# Fitting an antibody to a charged helical site on NusA

How can a binder complement a surface where acidic, basic and nonpolar side chains lie side by side? Charged groups need partners to repay the loss of surrounding water, while leucines and alanines call for close packing. A largely helical site on the probable transcription termination protein NusA of Halococcus morrhuae poses this problem to an antibody Fv.

Target sequence: MRVTLSDTALRHIALFEDVTGASAVDCLVDDDRVCFLVATGEMSDAIGPDGTTVEQVEERLDKRVSLVENADTAELFVANALAPAVVHNVTISENASTVAYAEVDRADTGVAIGRDGETIETARRLAERQFDIDDIELA

Starting antibody: VH: EVQLVQSGAEVKKPGSSVKVSCKASGYTFSRYNIGWVRQAPGQGLEWMGYIIPSLGRTRYAQKFQGRVTITADESTTTAYMELSGLTSDDTAVYYCAREYYGSGFDYWGQGTTVTVSS VL: EIVLTQSPDFQSVTPKEKVTITCRASQRIGSYLHWYQQKPDQPPKLLIKNAQKSISGVPSRFSGSGSGTDFTLTINGLEAEDAGTYYCQQVYNTPNTFGPGTKVDIK

Co-folded model of the target and the binder:
């Protein structure tokens, strides 16, 4: 594990792994939702047929669940965190701060932001935790 | 085979301290939490706290905060629970038990009887 | 702190009959509830984790159900060896409190 996990996050990951058979490397916990950072290549196991496996996790947690697939590079990671928005390119700028500039298809800007900004905020939180990225800007 | 073997019974005077050991074997010690649960004579189970050995992170029930200290030694795969300021209300059997991050205590020690009498 | 209650406090049951034990939490806890069996002079034994997940080595006559605040442990076809006290435990928050227990005797 690359980050420090709270007791709640550890407990949620344990339940997630038990239900899905997939591994999670990070977990963001909010009042009404949980986001799992799923090990690379394991998203289909986490989602299950027609989303039935992740729905079981939601039922057990009594919270909404979102999933982001982990990646080995910051650029791919940011693109994954903004899925299903189409991301054409990600550029990392390392000046006074580290900022990822994500070139999102114009039709998908709303998708990349998400309902109440949940997608972009989740992406920012995960990118900071995993890659020390200070911000993500949609270009 | 997973085993948790606890230290032997103790008789203590009020105001003193007790330290119970819990030697774990048969599994990767750092992957599991060790919890401590006590049971007064004829009473139910009372959760005291746990330790995450790999992080040294502890959580205690508020009732015991300030009196209990839970530690773990990875090199000897042994957990310890020390309870200070003993009163007769602390007379109980003390159990250690293993769990995978809130997934339930799947293996328990045999229990250690602590008797506090004046 | 989350309070668990159990019902009934005590049951005397004829072998082969069905036993139902309930556990209620003072707030929603999702499925973060475990069931234990304790026989006299023995440590507790985990029977069911996360409300419904069976444990290897536990007889299939033991099953669990429920989520949120109301949970049930069922012993379908009680056997003499099942006499003991049954506890629920929540792990949603610390302290990870136990219920007061339900004693089951064989009639």
């Amino acid at each position: 594990m690359r980050v420090t996990l709270s007791d709640t996050a550890l407990r949620h990951i344990a339940l997630f792994e038990d239900v899905t058979g997939a591994s999670a490397v990070d977990c963001l916990v909010d009042d009404d939702r949980v986001c799992f950072l799923v090990a690379t290549g394991e998203m289909s196991d986490a989602i299950g047929p027609d989303g039935t496996t992740v729905e079981q996790v939601e039922e057990r947690l009594d919270k909404r669940v979102s999933l982001v697939e982990n990646a080995d590079t910051a650029e791919l990671f940011v693109a994954n965190a903004l899925a299903p928005a189409v991301v054409h390119n990600v550029t990392i700028s390392e000046n006074a701060s580290t900022v990822a500039y994500a070139e999102v298809d114009r039709a998908d800007t709303g998708v990349a932001i998400g309902r109440d900004g949940e997608t972009i905020e989740t992406a920012r939180r995960l990118a900071e935790r995993q890659f020390d990225i200070d911000d993500i800007e949609l270009a | 085979e997973v085993q948790l073997v606890q230290s032997g019974a103790e008789v203590k005077k009020p105001g003193s301290s007790v330290k119970v050991s819990c030697k774990a074997s048969g599994y990767t010690f750092s992957r599991y939490n060790i919890g401590w649960v006590r049971q007064a004579p004829g009473q139910g189970l009372e959760w005291m706290g746990y330790i995450i050995p790999s992080l040294g992170r502890t959580r205690y029930a508020q009732k015991f905060q300030g009196r209990v200290t839970i530690t773990a030694d990875e090199s000897t795969t042994t957990a310890y629970m020390e309870l200070s300021g003993l009163t007769s209300d602390d007379t109980a059997v003390y159990y250690c038990a293993r769990e995978y991050y809130g997934s339930g205590f799947d293996y328990w020690g045999q229990g250690t009887t602590v008797t506090v009498s004046s | 702190e989350i309070v668990l209650t159990q019902s009934p406090d005590f049951q005397s049951v004829t072998p082969k009959e069905k036993v139902t034990i309930t556990c209620r939490a003072s707030q929603r806890i999702g499925s973060y509830l475990h069931w234990y069996q304790q026989k006299p002079d023995q440590p507790p034994k985990l029977l069911i984790k996360n409300a419904q997940k069976s444990i290897s080595g536990v007889p299939s006559r033991f099953s669990g159900s429920g989520s949120g605040t109301d949970f049930t442990l069922t012993i379908n076809g009680l056997e003499a060896e099942d006499a003991g006290t049954y506890y629920c435990q929540q792990v949603y928050n610390t302290p990870n409190t136990f219920g007061p227990g339900t004693k089951v005797d064989i009639k």

Antibody residues are marked heavy or light, and all others belong to NusA. Numbering is sequential along each chain and follows no antibody scheme. All structures and outcomes here come from computation rather than experiment.

## Trial 1

Problem: What does changing heavy tyrosine 101 to tryptophan do to binding?

Solution: Predicted binding becomes far weaker. The CDR-H3 tyrosine rests against Leu10, whereas the tryptophan variant cannot be placed reliably on the target. The larger ring may not fit. The starting design remains the current lead.

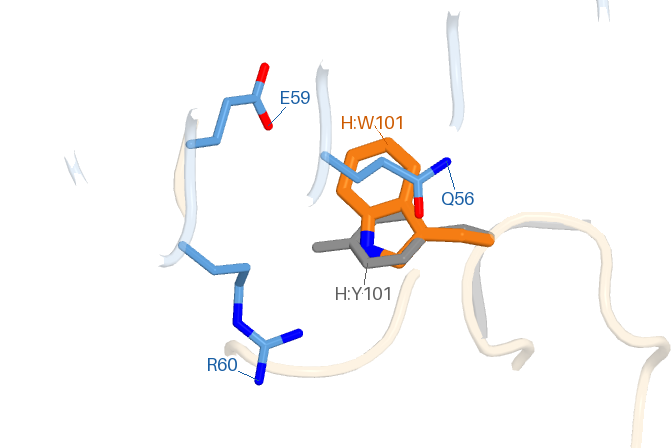
Heavy tyrosine 101 to tryptophan, with the old binder overlaid on the new pose, the old side chain gray, the new one orange, and target Gln56, Glu59 and Arg60 blue. Here and below, any dashes link polar atoms that lie close in one sampled model; the text follows the consensus of the predictions, so the two can differ.

## Trial 2

Problem: Where does changing light asparagine 93 to aspartate place the design relative to the current lead?

Solution: On par, by prediction. The antibody shifts, but neither residue at this CDR-L3 position keeps a steady contact with NusA. The substitution is dropped.

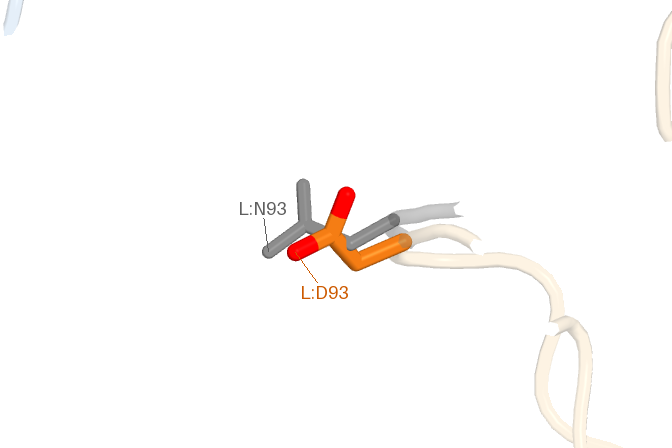
Light asparagine 93 to aspartate, with no target residue near enough to draw.

## Trial 3

Problem: Would changing light asparagine 93 to glutamate make the complex more or less stable?

Solution: More stable in the model, and this variant becomes the current lead. Like asparagine, glutamate has no lasting target partner, so contacts do not explain the gain. Charge alone seems insufficient, since aspartate brings no benefit.

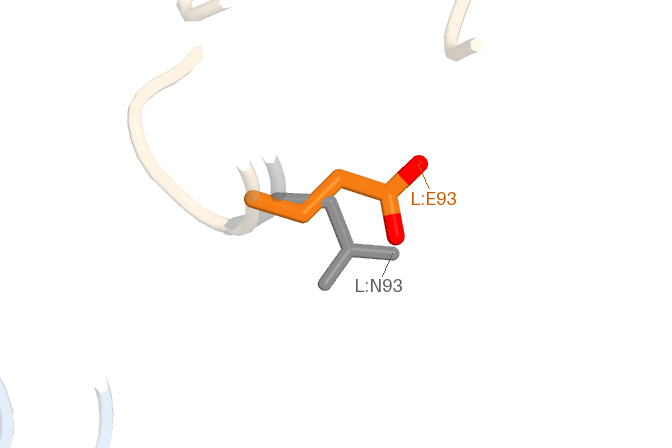
Light asparagine 93 to glutamate, with no target residue within drawing range.

## Trial 4

Problem: Is light lysine 49 to asparagine a favourable substitution?

Solution: No, it is predicted to be strongly unfavourable. This framework lysine forms a salt bridge with Asp18. The shorter, neutral asparagine finds no steady partner, and the antibody sits differently, suggesting that the charge pair helps orient it. Lysine stays.

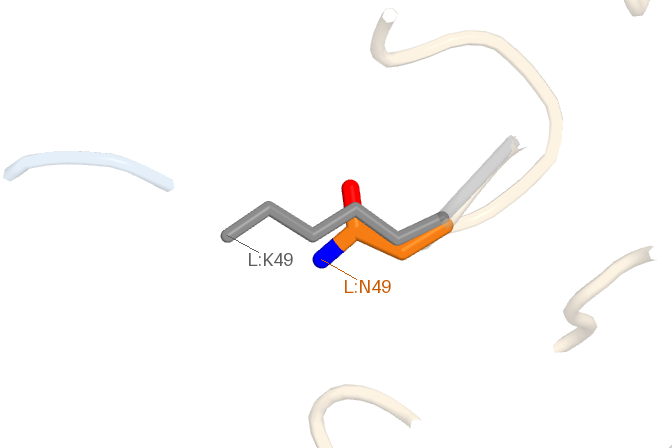
Light lysine 49 to asparagine, with the old binder overlaid on the new pose and no target residue close enough to show.

## Trial 5

Problem: Does changing heavy tyrosine 50 to methionine reduce affinity?

Solution: Yes, predicted affinity falls sharply. The CDR-H2 tyrosine hydrogen-bonds to Asp7, while the methionine variant yields no trustworthy binding arrangement. Losing the hydroxyl and the rigid ring that positions it is a plausible cause. Tyrosine is retained.

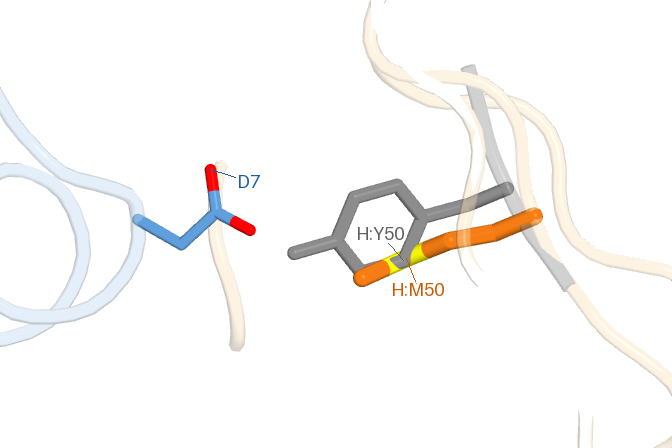
Heavy tyrosine 50 to methionine, beside target Asp7.

## Trial 6

Problem: Does changing heavy arginine 57 to methionine tighten or loosen the modelled complex?

Solution: Neither, to any clear degree. The CDR-H2 arginine forms a salt bridge with Asp7 and a hydrogen bond to the Leu5 backbone. Methionine instead packs against Asp7. New packing also joins heavy Ile52 to Asp7, heavy Leu55 to Leu10 and light Arg28 to Asp62, perhaps offsetting the lost polar bonds. The current lead stands.

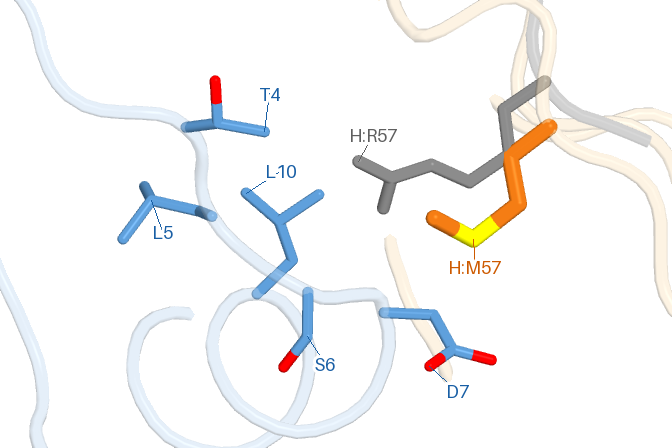
Heavy arginine 57 to methionine, with target Thr4, Leu5, Ser6, Asp7 and Leu10.

## Trial 7

Problem: What consequence does light asparagine 50 to tyrosine have for binding?

Solution: Binding is predicted to strengthen. The CDR-L2 asparagine only grazes Leu15 and Asp18, whereas tyrosine lies against both, and light Lys53 gains a hydrogen bond to the Asp18 backbone. The broad ring probably covers surface that the small amide leaves open. The substitution joins the current lead.

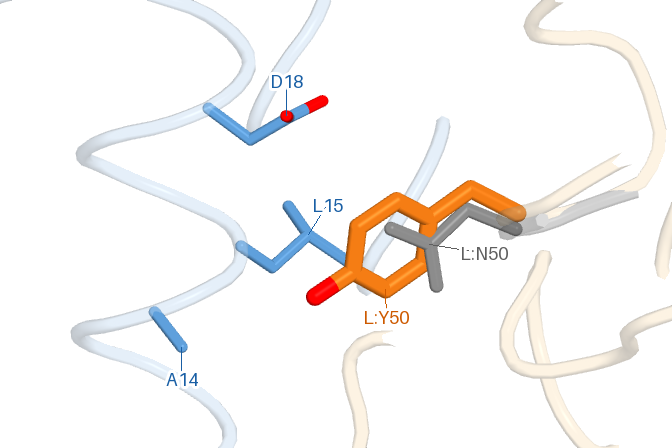
Light asparagine 50 to tyrosine, with target Ala14, Leu15 and Asp18.

## Trial 8

Problem: Where does a variant combining heavy arginine 59 to tyrosine with light tyrosine 50 to lysine land against the current lead?

Solution: Far below it in the predictions. In the current lead, heavy Arg59 of CDR-H2 packs against Asp7 and pairs with its charge, while light Tyr50 covers Leu15 and Asp18. The variant's placement is too uncertain to assign contacts, and neither substitution can be blamed alone. Both are discarded.

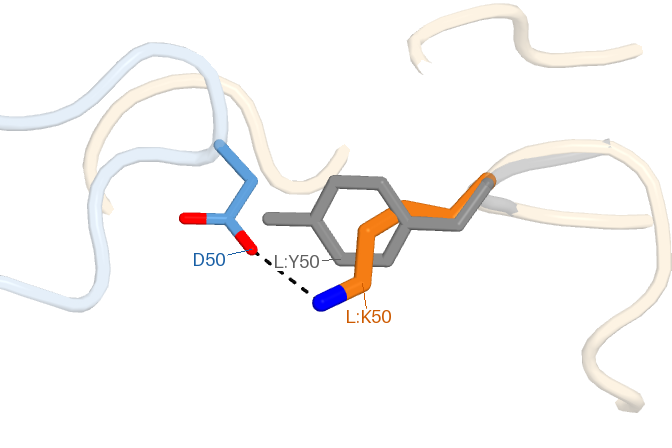
Light tyrosine 50 to lysine near target Asp50, with the old binder overlaid on the new pose.

## Trial 9

Problem: With heavy tyrosine 100 changed to arginine and light asparagine 96 to tryptophan, would the complex be more or less stable?

Solution: About equally stable, as computed. Heavy position 100 in CDR-H3 trades packing on Ala14 for a salt bridge with Glu17. In CDR-L3, light Trp96 brushes Arg11, where asparagine has no steady contact. Arg11 gains a hydrogen bond with heavy Tyr50 but loses one with the light Tyr92 backbone. These exchanges may cancel, and neither substitution is kept.

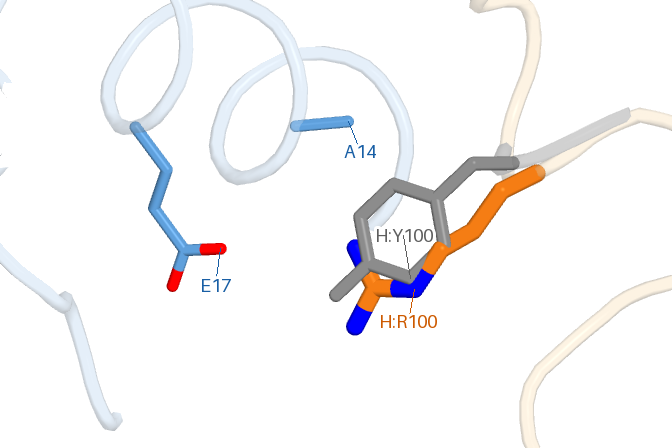
Heavy tyrosine 100 to arginine, with target Ala14 and Glu17.

## Trial 10

Problem: Are light valine 91 to serine and light asparagine 96 to tyrosine favourable together?

Solution: Yes, predicted binding improves, and both enter the current lead. Light Ser91 in CDR-L3 preserves valine's backbone hydrogen bond to Arg11, while light Tyr96 adds packing against that arginine. Heavy Tyr50 gains a hydrogen bond to Arg11 and light Tyr32 one to the His12 backbone, although light Lys53 loses its bond to the Asp18 backbone. Aromatic rings suit arginine's flat, charged end, so better enclosure of Arg11 may explain the gain, but credit belongs to the pair.

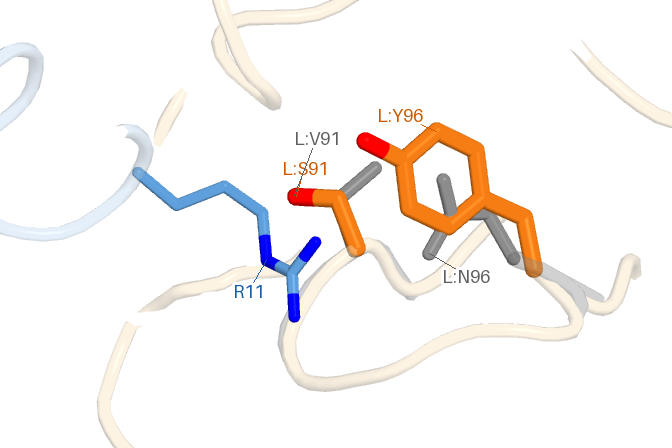
Light valine 91 to serine and light asparagine 96 to tyrosine, with target Arg11.

## Trial 11

Problem: Does combining heavy tyrosine 100 to lysine with light tyrosine 50 to tryptophan reduce affinity?

Solution: Yes, expected affinity drops. Heavy Lys100 scarcely reaches Ala14, against which tyrosine packs. Light Trp50 covers Ala14 as well as Leu15 and Asp18, and light Lys53 adds packing on Asp18. However, hydrogen bonds vanish between heavy Tyr50 and Arg11, and between light Tyr32 and the backbones of Arg11 and His12. The added packing may not repay these losses, though the substitutions' separate effects are unknown. Neither is carried forward.

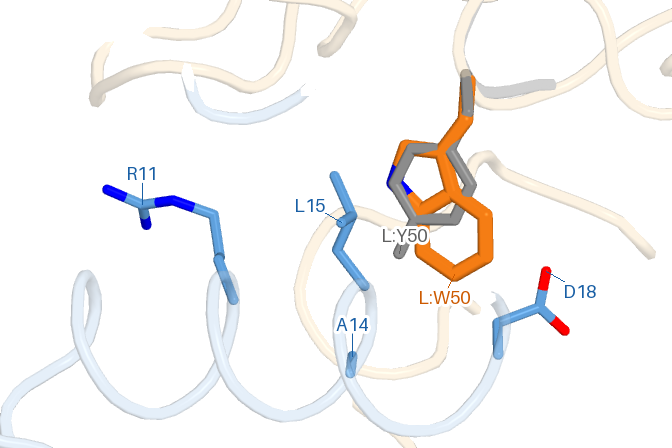
Light tyrosine 50 to tryptophan, with target Arg11, Ala14, Leu15 and Asp18.

## Trial 12

Problem: In the model, does heavy arginine 59 to phenylalanine tighten or loosen the complex?

Solution: It loosens the modelled complex greatly. Phenylalanine still touches Asp7 but cannot form arginine's salt bridge. The antibody shifts: heavy Arg57 loses its bonds to Leu5 and Asp7, and heavy Tyr100 leaves Ala14. Heavy Arg31 now pairs with Asp18 and heavy Tyr50 packs against Arg11, apparently without compensating. Heavy Arg59 likely anchors this edge of the interface, and it stays.

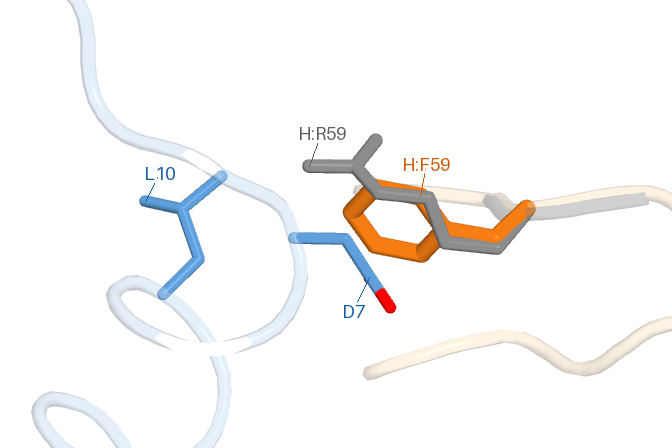
Heavy arginine 59 to phenylalanine near target Asp7 and Leu10, with the old binder overlaid on the new pose.

## Trial 13

Problem: How does changing heavy tyrosine 50 to arginine affect binding?

Solution: Predicted binding weakens. Tyrosine hydrogen-bonds to both Asp7 and Arg11, whereas arginine offers only a salt bridge to Asp7. Heavy Arg59 stops packing on Asp7 and light Tyr32 loses its bond to the His12 backbone, though light Lys53 gains contact with Asp18. Another cation may be unwelcome among the neighbouring arginines. The current lead is unchanged.

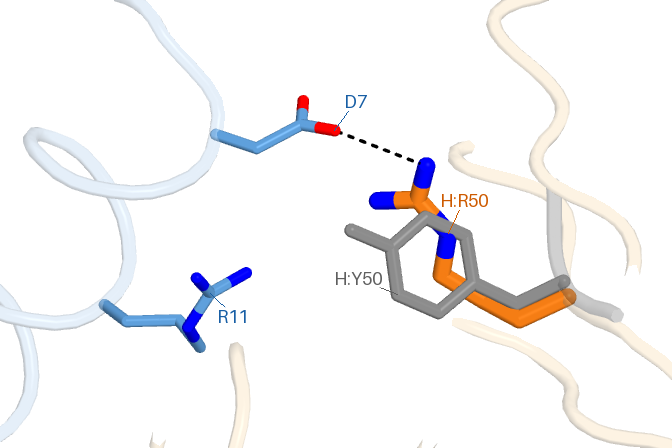
Heavy tyrosine 50 to arginine, with target Asp7 and Arg11.

## Trial 14

Problem: Where does light glycine 30 to lysine leave the design relative to the current lead?

Solution: Far below it, by prediction. The CDR-L1 glycine skims Arg60, Leu61 and Asp62. Lysine packs against Leu61 and hydrogen-bonds to its backbone, but brings positive charge close to Lys63. Despite new contacts elsewhere with Met1, Asp18 and Arg60, light Arg28 loses its salt bridge to Asp62, heavy Tyr50 its bond to Arg11, and heavy Arg59 its packing on Asp7. Repulsion and added bulk are plausible causes. Glycine stays.

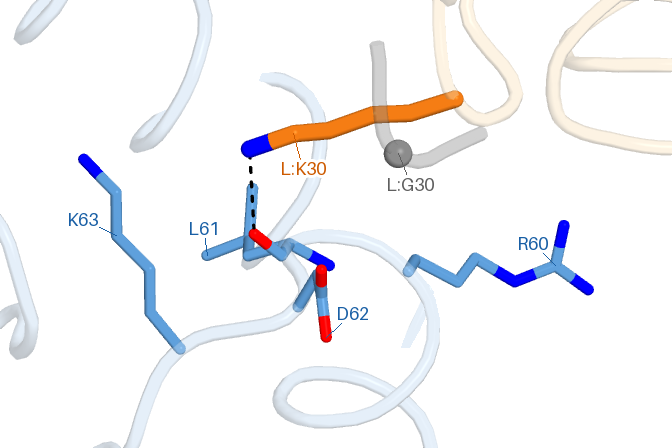
Light glycine 30 to lysine, with target Arg60, Leu61, Asp62 and Lys63.

## The resulting design and its lessons

The best design is that of trial 10, with four light-chain substitutions: asparagine 50 to tyrosine, valine 91 to serine, asparagine 93 to glutamate and asparagine 96 to tyrosine. It is predicted to bind far better than the start, through a confidently modelled interface.

Final antibody: VH: EVQLVQSGAEVKKPGSSVKVSCKASGYTFSRYNIGWVRQAPGQGLEWMGYIIPSLGRTRYAQKFQGRVTITADESTTTAYMELSGLTSDDTAVYYCAREYYGSGFDYWGQGTTVTVSS VL: EIVLTQSPDFQSVTPKEKVTITCRASQRIGSYLHWYQQKPDQPPKLLIKYAQKSISGVPSRFSGSGSGTDFTLTINGLEAEDAGTYYCQQSYETPYTFGPGTKVDIK

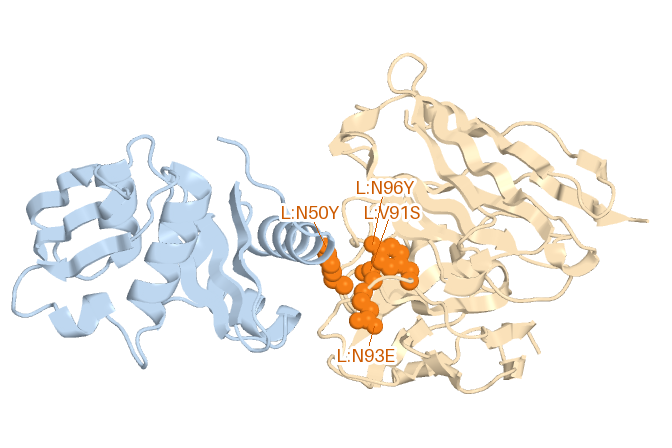
The whole final complex, with NusA pale blue, the antibody pale orange and side chains that differ from the start as orange spheres.

The predictions favour specific partners for the target's aspartates: heavy Arg59 and the hydroxyl of heavy Tyr50 for Asp7, and light Lys49, alongside light Lys53, for Asp18. Between these, they favour tyrosines along the helix, with heavy Tyr101 on Leu10 and Arg11, light Tyr50 on Leu15, and light Tyr96, accompanied by light Ser91, on Arg11. Light Tyr32 also makes broad contact, though no trial varies it, and light Glu93 helps for no evident structural reason.

Heavy position 57 tolerates methionine. Elsewhere, the predictions argue against removing the charge of heavy Arg59 or light Lys49, enlarging heavy Tyr101 to tryptophan, replacing heavy Tyr50 with methionine or arginine, and putting lysine in place of light Gly30 near the target's Lys63.